Client: The target is the ubiquinol-cytochrome c chaperone domain-containing protein from Pseudomonadota.

Target sequence: MDEKYLYIYNNLINYTRNKDLYKSLNRDDNFADRLTLFLLHFSFFLKNYKNEENKIILQEIYDFNFRQLELSIREIGYGDQSINKKMKDYINLFHSMVSEIHFWDNLNKSEKLKKFSIFLSDFNNIEDLLDYFEDFNEKLSKKTLNSFLKSVSNP

Starting minibinder: SDLESRELTPEEEEAFLAMASGNDDLLSPEILETYRRFMFRAWFRILNKLPDGNELYHRLVREILAARADNDPERGAEIGREMLRAIRAAEAQ

Predicted complex (target, then binder):
């Protein structure tokens, strides 16, 4: 059971290993940058697969991903109180992303860039990231959740 | 048969309103888990069940974040109660 969700989590994490995503930073990428891009990928994932039939599976994926996030923050060596504050902030950031990305398919390019400038404020060239996430969104829209789950659980 | 399919307990409501009001000093793993699962429930139910639910969810999330940024716990709690009412309305459908 948990192994399936680990494959899904690792698949979403693996997208953030693409170093080209960070090339418009004027500094080295850090954990917060990678997590921001992870949460953004995950918000597009939820947007594309939200429906009543998927609710239970999506809740399980959501719960698992945030449990893995907490473990990752603990591995950095933060104390328990600091971890709780960081987890609260990331939960709030994610739901802010989800609420903005929900409208994605109805936005024009200018509106999409405005949304991205809020979440990706340290990135100097967000048009390349917009192109990347448009491609990611299109690839998700051409699959069902079941098709996605089969592709990641049997590598 | 899970958190999504039942009424909230008074304890779950208190945890959600504490988080909406921004009192970080009382955070625990249990409060965070309740808040996180409740935000998923809010997203799913408001979005799927109410007329204009996507605009409502977006406004409520933005307003909770604004109240926290302004350090305005009374406004945060008021918006949290509005979100609770919206979830109950969606579940009554």

Consultant: Every structure and outcome here is a computed prediction, with no experimental measurement behind it.

Client: The first candidate is H58→K. In binder helix 4, H58 touches target S99, E100 and F103, hydrogen-bonding to E100. Is the mutation helpful, harmful or neutral?

Consultant: Neutral, as predicted, so the starting design remains the reference, our best so far. Lysine forms a salt bridge with target E100, but leaving F103 and approaching the positive K115 may offset that.

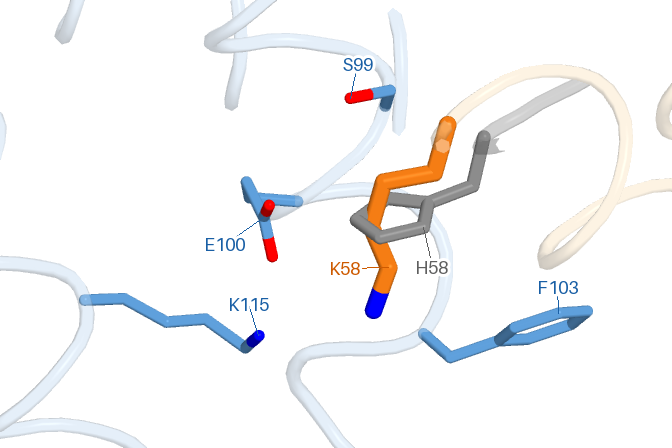
H58→K, with the old side chain gray, the new one orange, and target S99, E100, F103 and K115 blue. Here and below, any dashes link polar atoms that lie close in one sampled model; the text follows the consensus of the predictions, so the two can differ.

Client: Binder M39, in helix 3, rests against target H95. Does M39→T weaken the predicted interaction?

Consultant: Yes, severely. The binder can no longer be placed reliably, so its contacts are unknown. Short, branched threonine probably lacks methionine's reach and suits a helix less well.

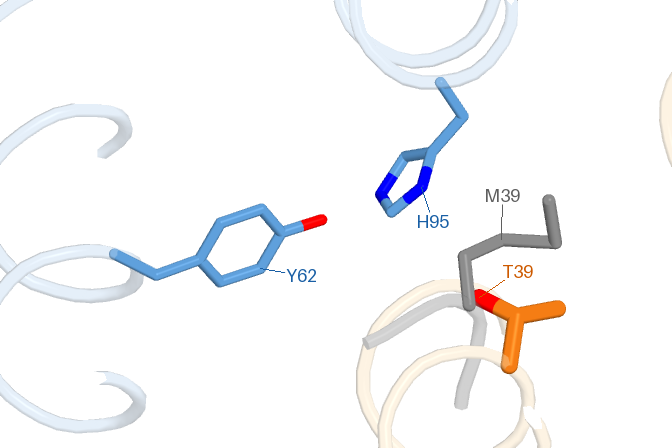
M39→T, overlaid on the reference pose, with target Y62 and H95.

Client: Binder loop residue L27 lies against target N84 and K85. What would you expect from L27→G?

Consultant: Expect weaker binding. Glycine makes a backbone hydrogen bond to target N84, but that probably cannot repay the lost side-chain packing and a floppier loop.

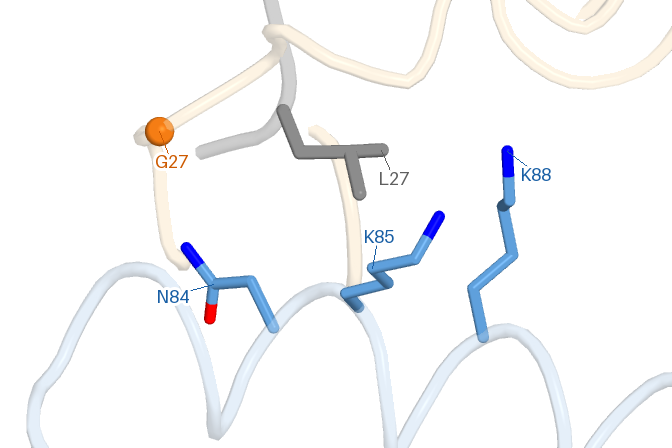
L27→G with target N84, K85 and K88.

Client: Binder E4, in helix 1, touches target K55. How do you rate E4→D?

Consultant: Neutral in the prediction. The shorter aspartate only grazes target Q59, and binder R45 loses its salt bridge to target E52, suggesting that neither old contact matters much.

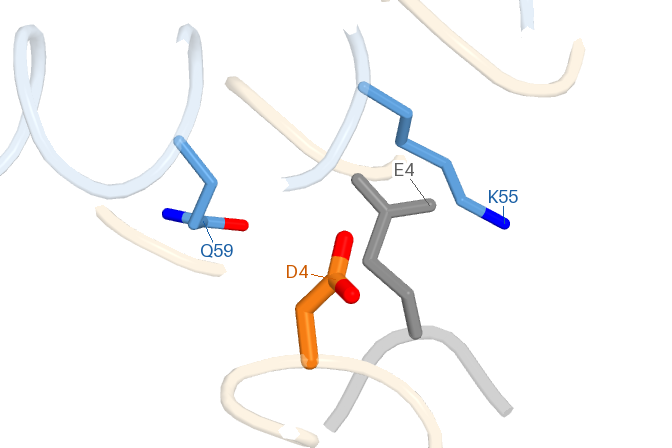
E4→D with target K55 and Q59.

Client: Back to binder H58, beside target S99, E100 and F103. Does H58→N weaken the modelled interaction?

Consultant: No, it is essentially unaffected. Asparagine hydrogen-bonds to target S99 and E100 and still touches F103, apparently standing in for histidine. Binder R62 gains a salt bridge to target E100, while binder R45 loses one to target E52.

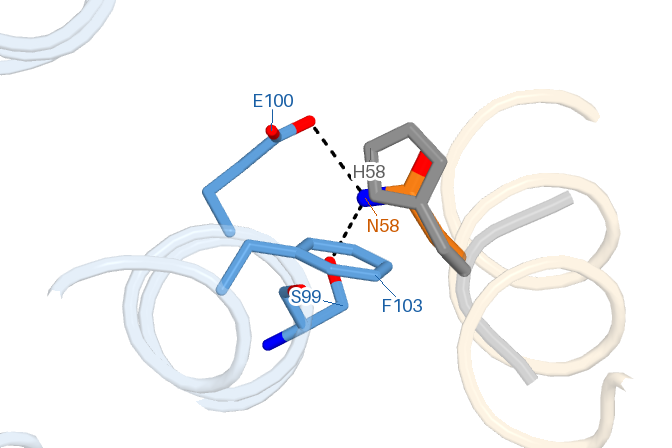
H58→N with target S99, E100 and F103.

Client: Binder L47, in helix 3, leans on target H102. What should I expect from L47→V?

Consultant: Expect stronger binding, probably; this becomes the reference. The smaller valine only brushes target K50 and H102, so the contacts don't explain the gain.

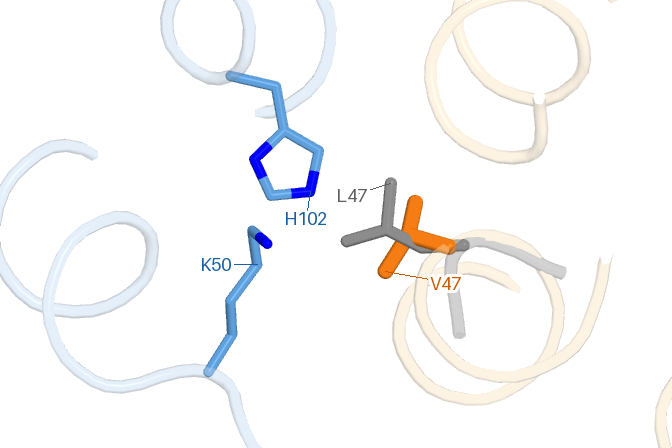
L47→V with target K50 and H102.

Client: Binder L3, in helix 1, has no consistent target contact. Does L3→F help, hurt or do neither?

Consultant: Neither, by the prediction, so leucine stays. The ring just skims target Q59, probably burying too little surface to matter.

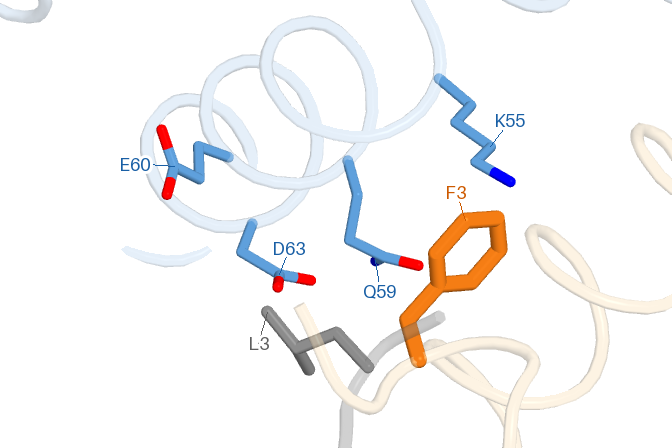
L3→F with target K55, Q59, E60 and D63.

Client: Binder P29, in helix 3, lightly touches target N84. Does P29→S weaken predicted binding?

Consultant: Yes, it does. Serine grazes target E70 and N84, while binder N54 loses its hydrogen bond to target H102 and binder H58 leaves target F103. Proline's rigidity may help position the helix, though the local contacts explain little.

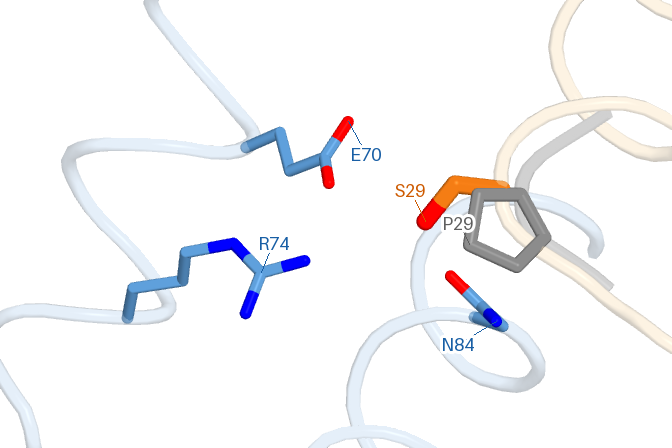
P29→S with target E70, R74 and N84.

Client: In binder helix 3, F40 nestles against target L58, Q59 and Y62, and binder W43 against target L46, K50 and V98. What would you expect from F40→H with W43→Y?

Consultant: Expect much weaker binding. Histidine loses target L58, and tyrosine loses target L46 despite adding a hydrogen bond to H102. Binder F44 also leaves target N51 and E52. Poorer hydrophobic packing is the likely cause, but this pair doesn't apportion the blame.

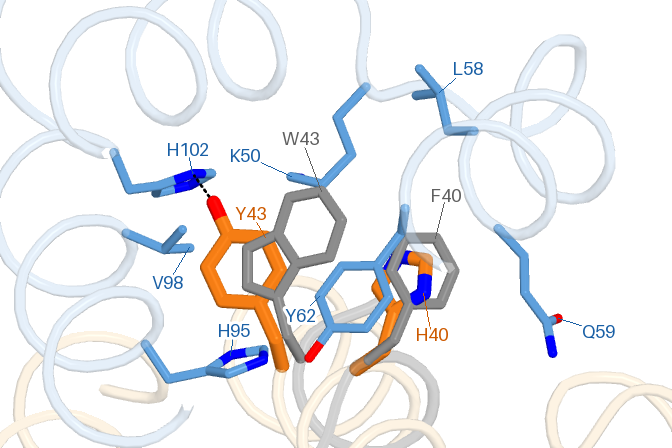
F40→H and W43→Y with target K50, L58, Q59, Y62, V98 and H102.

Client: Rate F40→N alone, replacing that binder ring beside target L58, Q59 and Y62.

Consultant: It is predicted to hurt badly, and no dependable bound arrangement emerges. A small polar amide probably cannot cover the target's leucine and tyrosine as phenylalanine does.

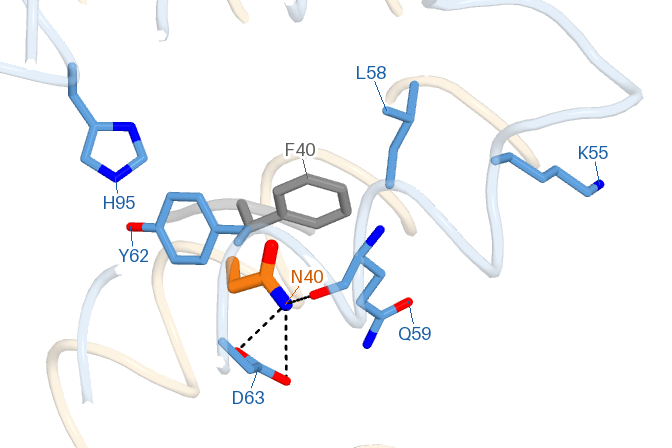
F40→N with target L58, Q59, Y62 and their neighbours.

Client: Binder Y57, in helix 4, hydrogen-bonds to target H95 and touches S99. Does Y57→F weaken the computed interaction?

Consultant: Yes, it weakens it. The ring still meets target S99, but the bond to H95 disappears. Since only a hydroxyl is removed, that bond likely matters.

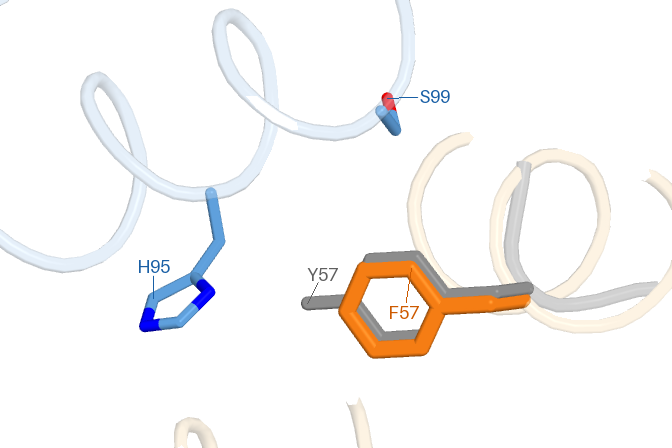
Y57→F with target H95 and S99.

Client: Binder R45, in helix 3, sits near the similarly charged target K55; binder L65, in helix 4, touches target N92. What do you expect from R45→L with L65→I?

Consultant: Expect tighter binding; both mutations join the reference. Leucine grazes target K55, and isoleucine keeps target N92. Among other shifts, binder N48 gains a hydrogen bond to target K50, and binder N54 moves its bond from target H102 to the S99 backbone. Reduced repulsion is plausible, but neither mutation can be credited alone.

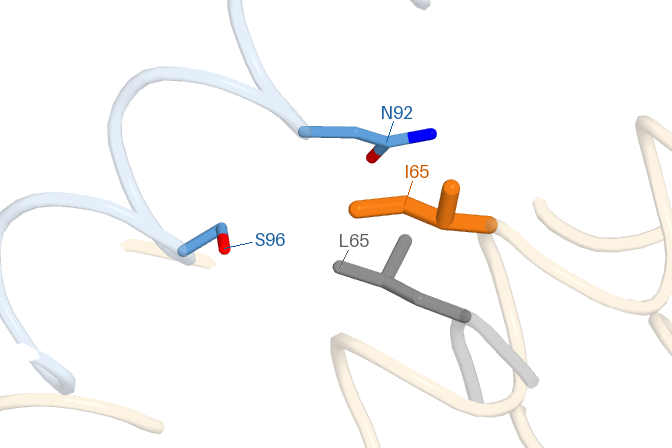
L65→I with target N92 and S96.

Client: Binder R68, in helix 4, lies against the positive target K88 and forms a salt bridge with target D89. Is R68→I helpful, harmful or neutral?

Consultant: Helpful in the prediction, and it carries forward. Isoleucine only brushes target K88 and N92. Binder D25 and W43 gain hydrogen bonds to target Q81 and H102 respectively, while binder N48 and N54 lose their recent ones. Removing repulsion may outweigh losing the salt bridge.

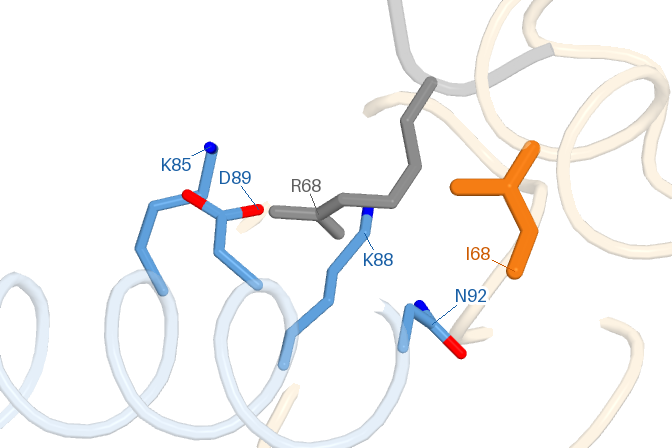
R68→I with target K85, K88, D89 and N92.

Client: Binder F44, in helix 3, covers target K50, N51, E52 and K55; binder H58 still meets target S99, E100 and F103. Does F44→R with H58→K weaken predicted binding?

Consultant: No, it barely changes, and the reference stands. Arginine forms a salt bridge with target E52, and lysine with target E100. Reduced packing and the nearby positive target K55 and K115 may cancel those gains.

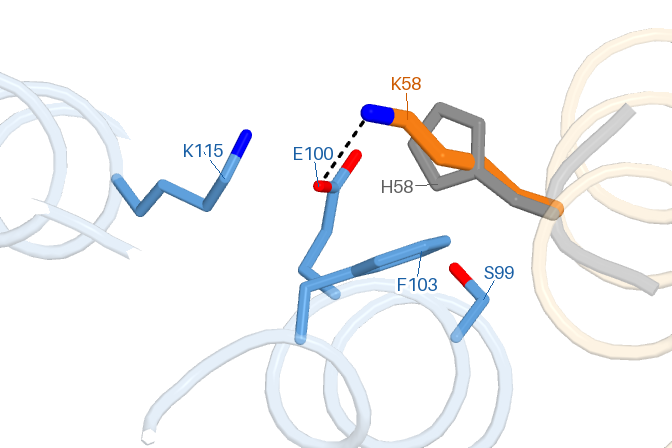
H58→K with target S99, E100, F103 and K115.

Client: What would you expect from binder F44→Y alone, on that same target patch from K50 to K55?

Consultant: Expect roughly unchanged binding. Tyrosine keeps target K55 and hydrogen-bonds to the E52 backbone, apparently an even trade for phenylalanine's broader contact.

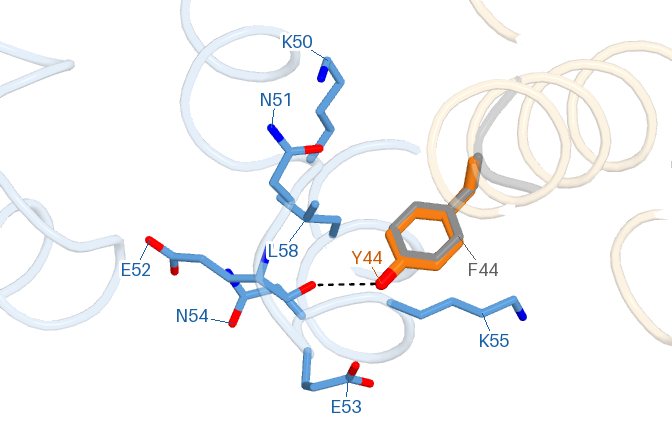
F44→Y with target K50, N51, E52 and K55.

Client: Binder I68 makes only glancing contact with target K88 and N92. How does I68→F rate?

Consultant: Predicted neutral, so isoleucine stays. The ring settles against target N92 without benefit, which fits the idea that shedding the positive charge matters more than adding bulk.

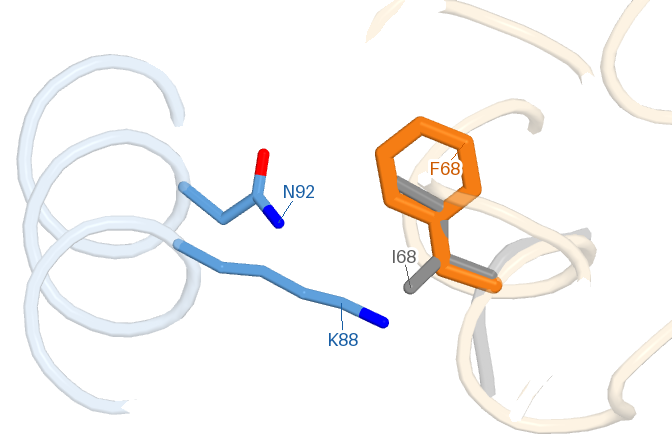
I68→F with target K88 and N92.

Client: Binder L32, in helix 3, contacts target N84, M87, K88 and I91; binder I65 now touches target S96. Does L32→V with I65→M weaken the modelled interaction?

Consultant: No, it stays about the same, and neither is kept. Valine retains only target N84, methionine reaches target N92, and binder L27 picks up target K85. Both sites may be tolerant, or the effects may offset each other.

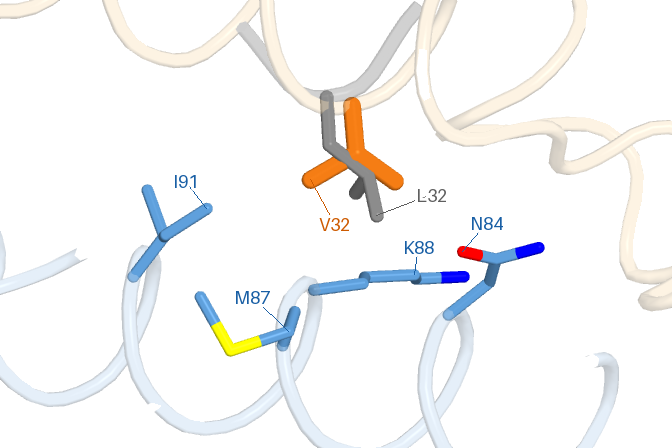
L32→V with target N84, M87, K88 and I91.

Client: Which candidate is best overall?

Consultant: The one carrying R45→L, L47→V, L65→I and R68→I, whose predicted interface is confident and ranks far above the starting one.

Its sequence: SDLESRELTPEEEEAFLAMASGNDDLLSPEILETYRRFMFRAWFLIVNKLPDGNELYHRLVREIIAAIADNDPERGAEIGREMLRAIRAAEAQ

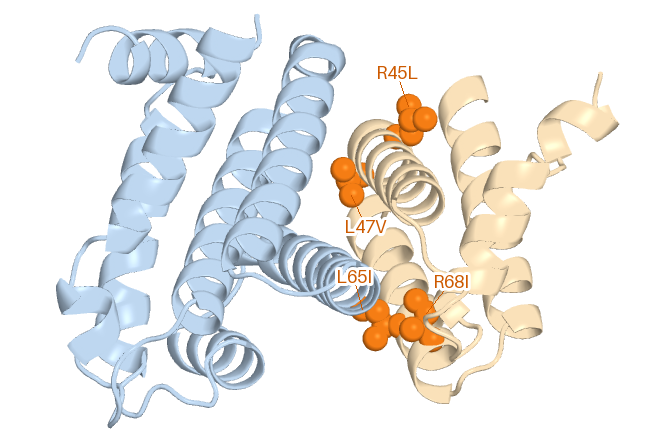
The final complex, with the target pale blue, the binder pale orange and side chains that differ from the start as orange spheres.

Client: So what does this target want from a binder?

Consultant: The predictions favor large hydrophobic side chains on binder helix 3: M39 against target H95, and binder F40 against target L58 and Y62. Binder W43, against target L46 and V98, probably belongs with them, though it changes only in a pair. They also favor keeping the binder's loop leucine L27, its proline P29, and the Y57 hydroxyl that bonds to target H95. Binder Y35 hydrogen-bonds to target N92, and binder R36 and R37 pair with target D63, but no candidate probes their importance.

Around that core, the predictions favor valine at binder position 47 and an uncharged, hydrophobic residue at 68, near target K88. Binder L45 and I65 are supported only together. Binder position 58 accepts histidine, lysine or asparagine, each keeping a polar link to target E100, and binder positions 3, 4 and 44 tolerate the replacements seen here.

Avoid small or polar replacements in the core, and be wary of positive charges beside the target's lysines. An extra salt bridge or hydrogen bond does not by itself improve predicted binding.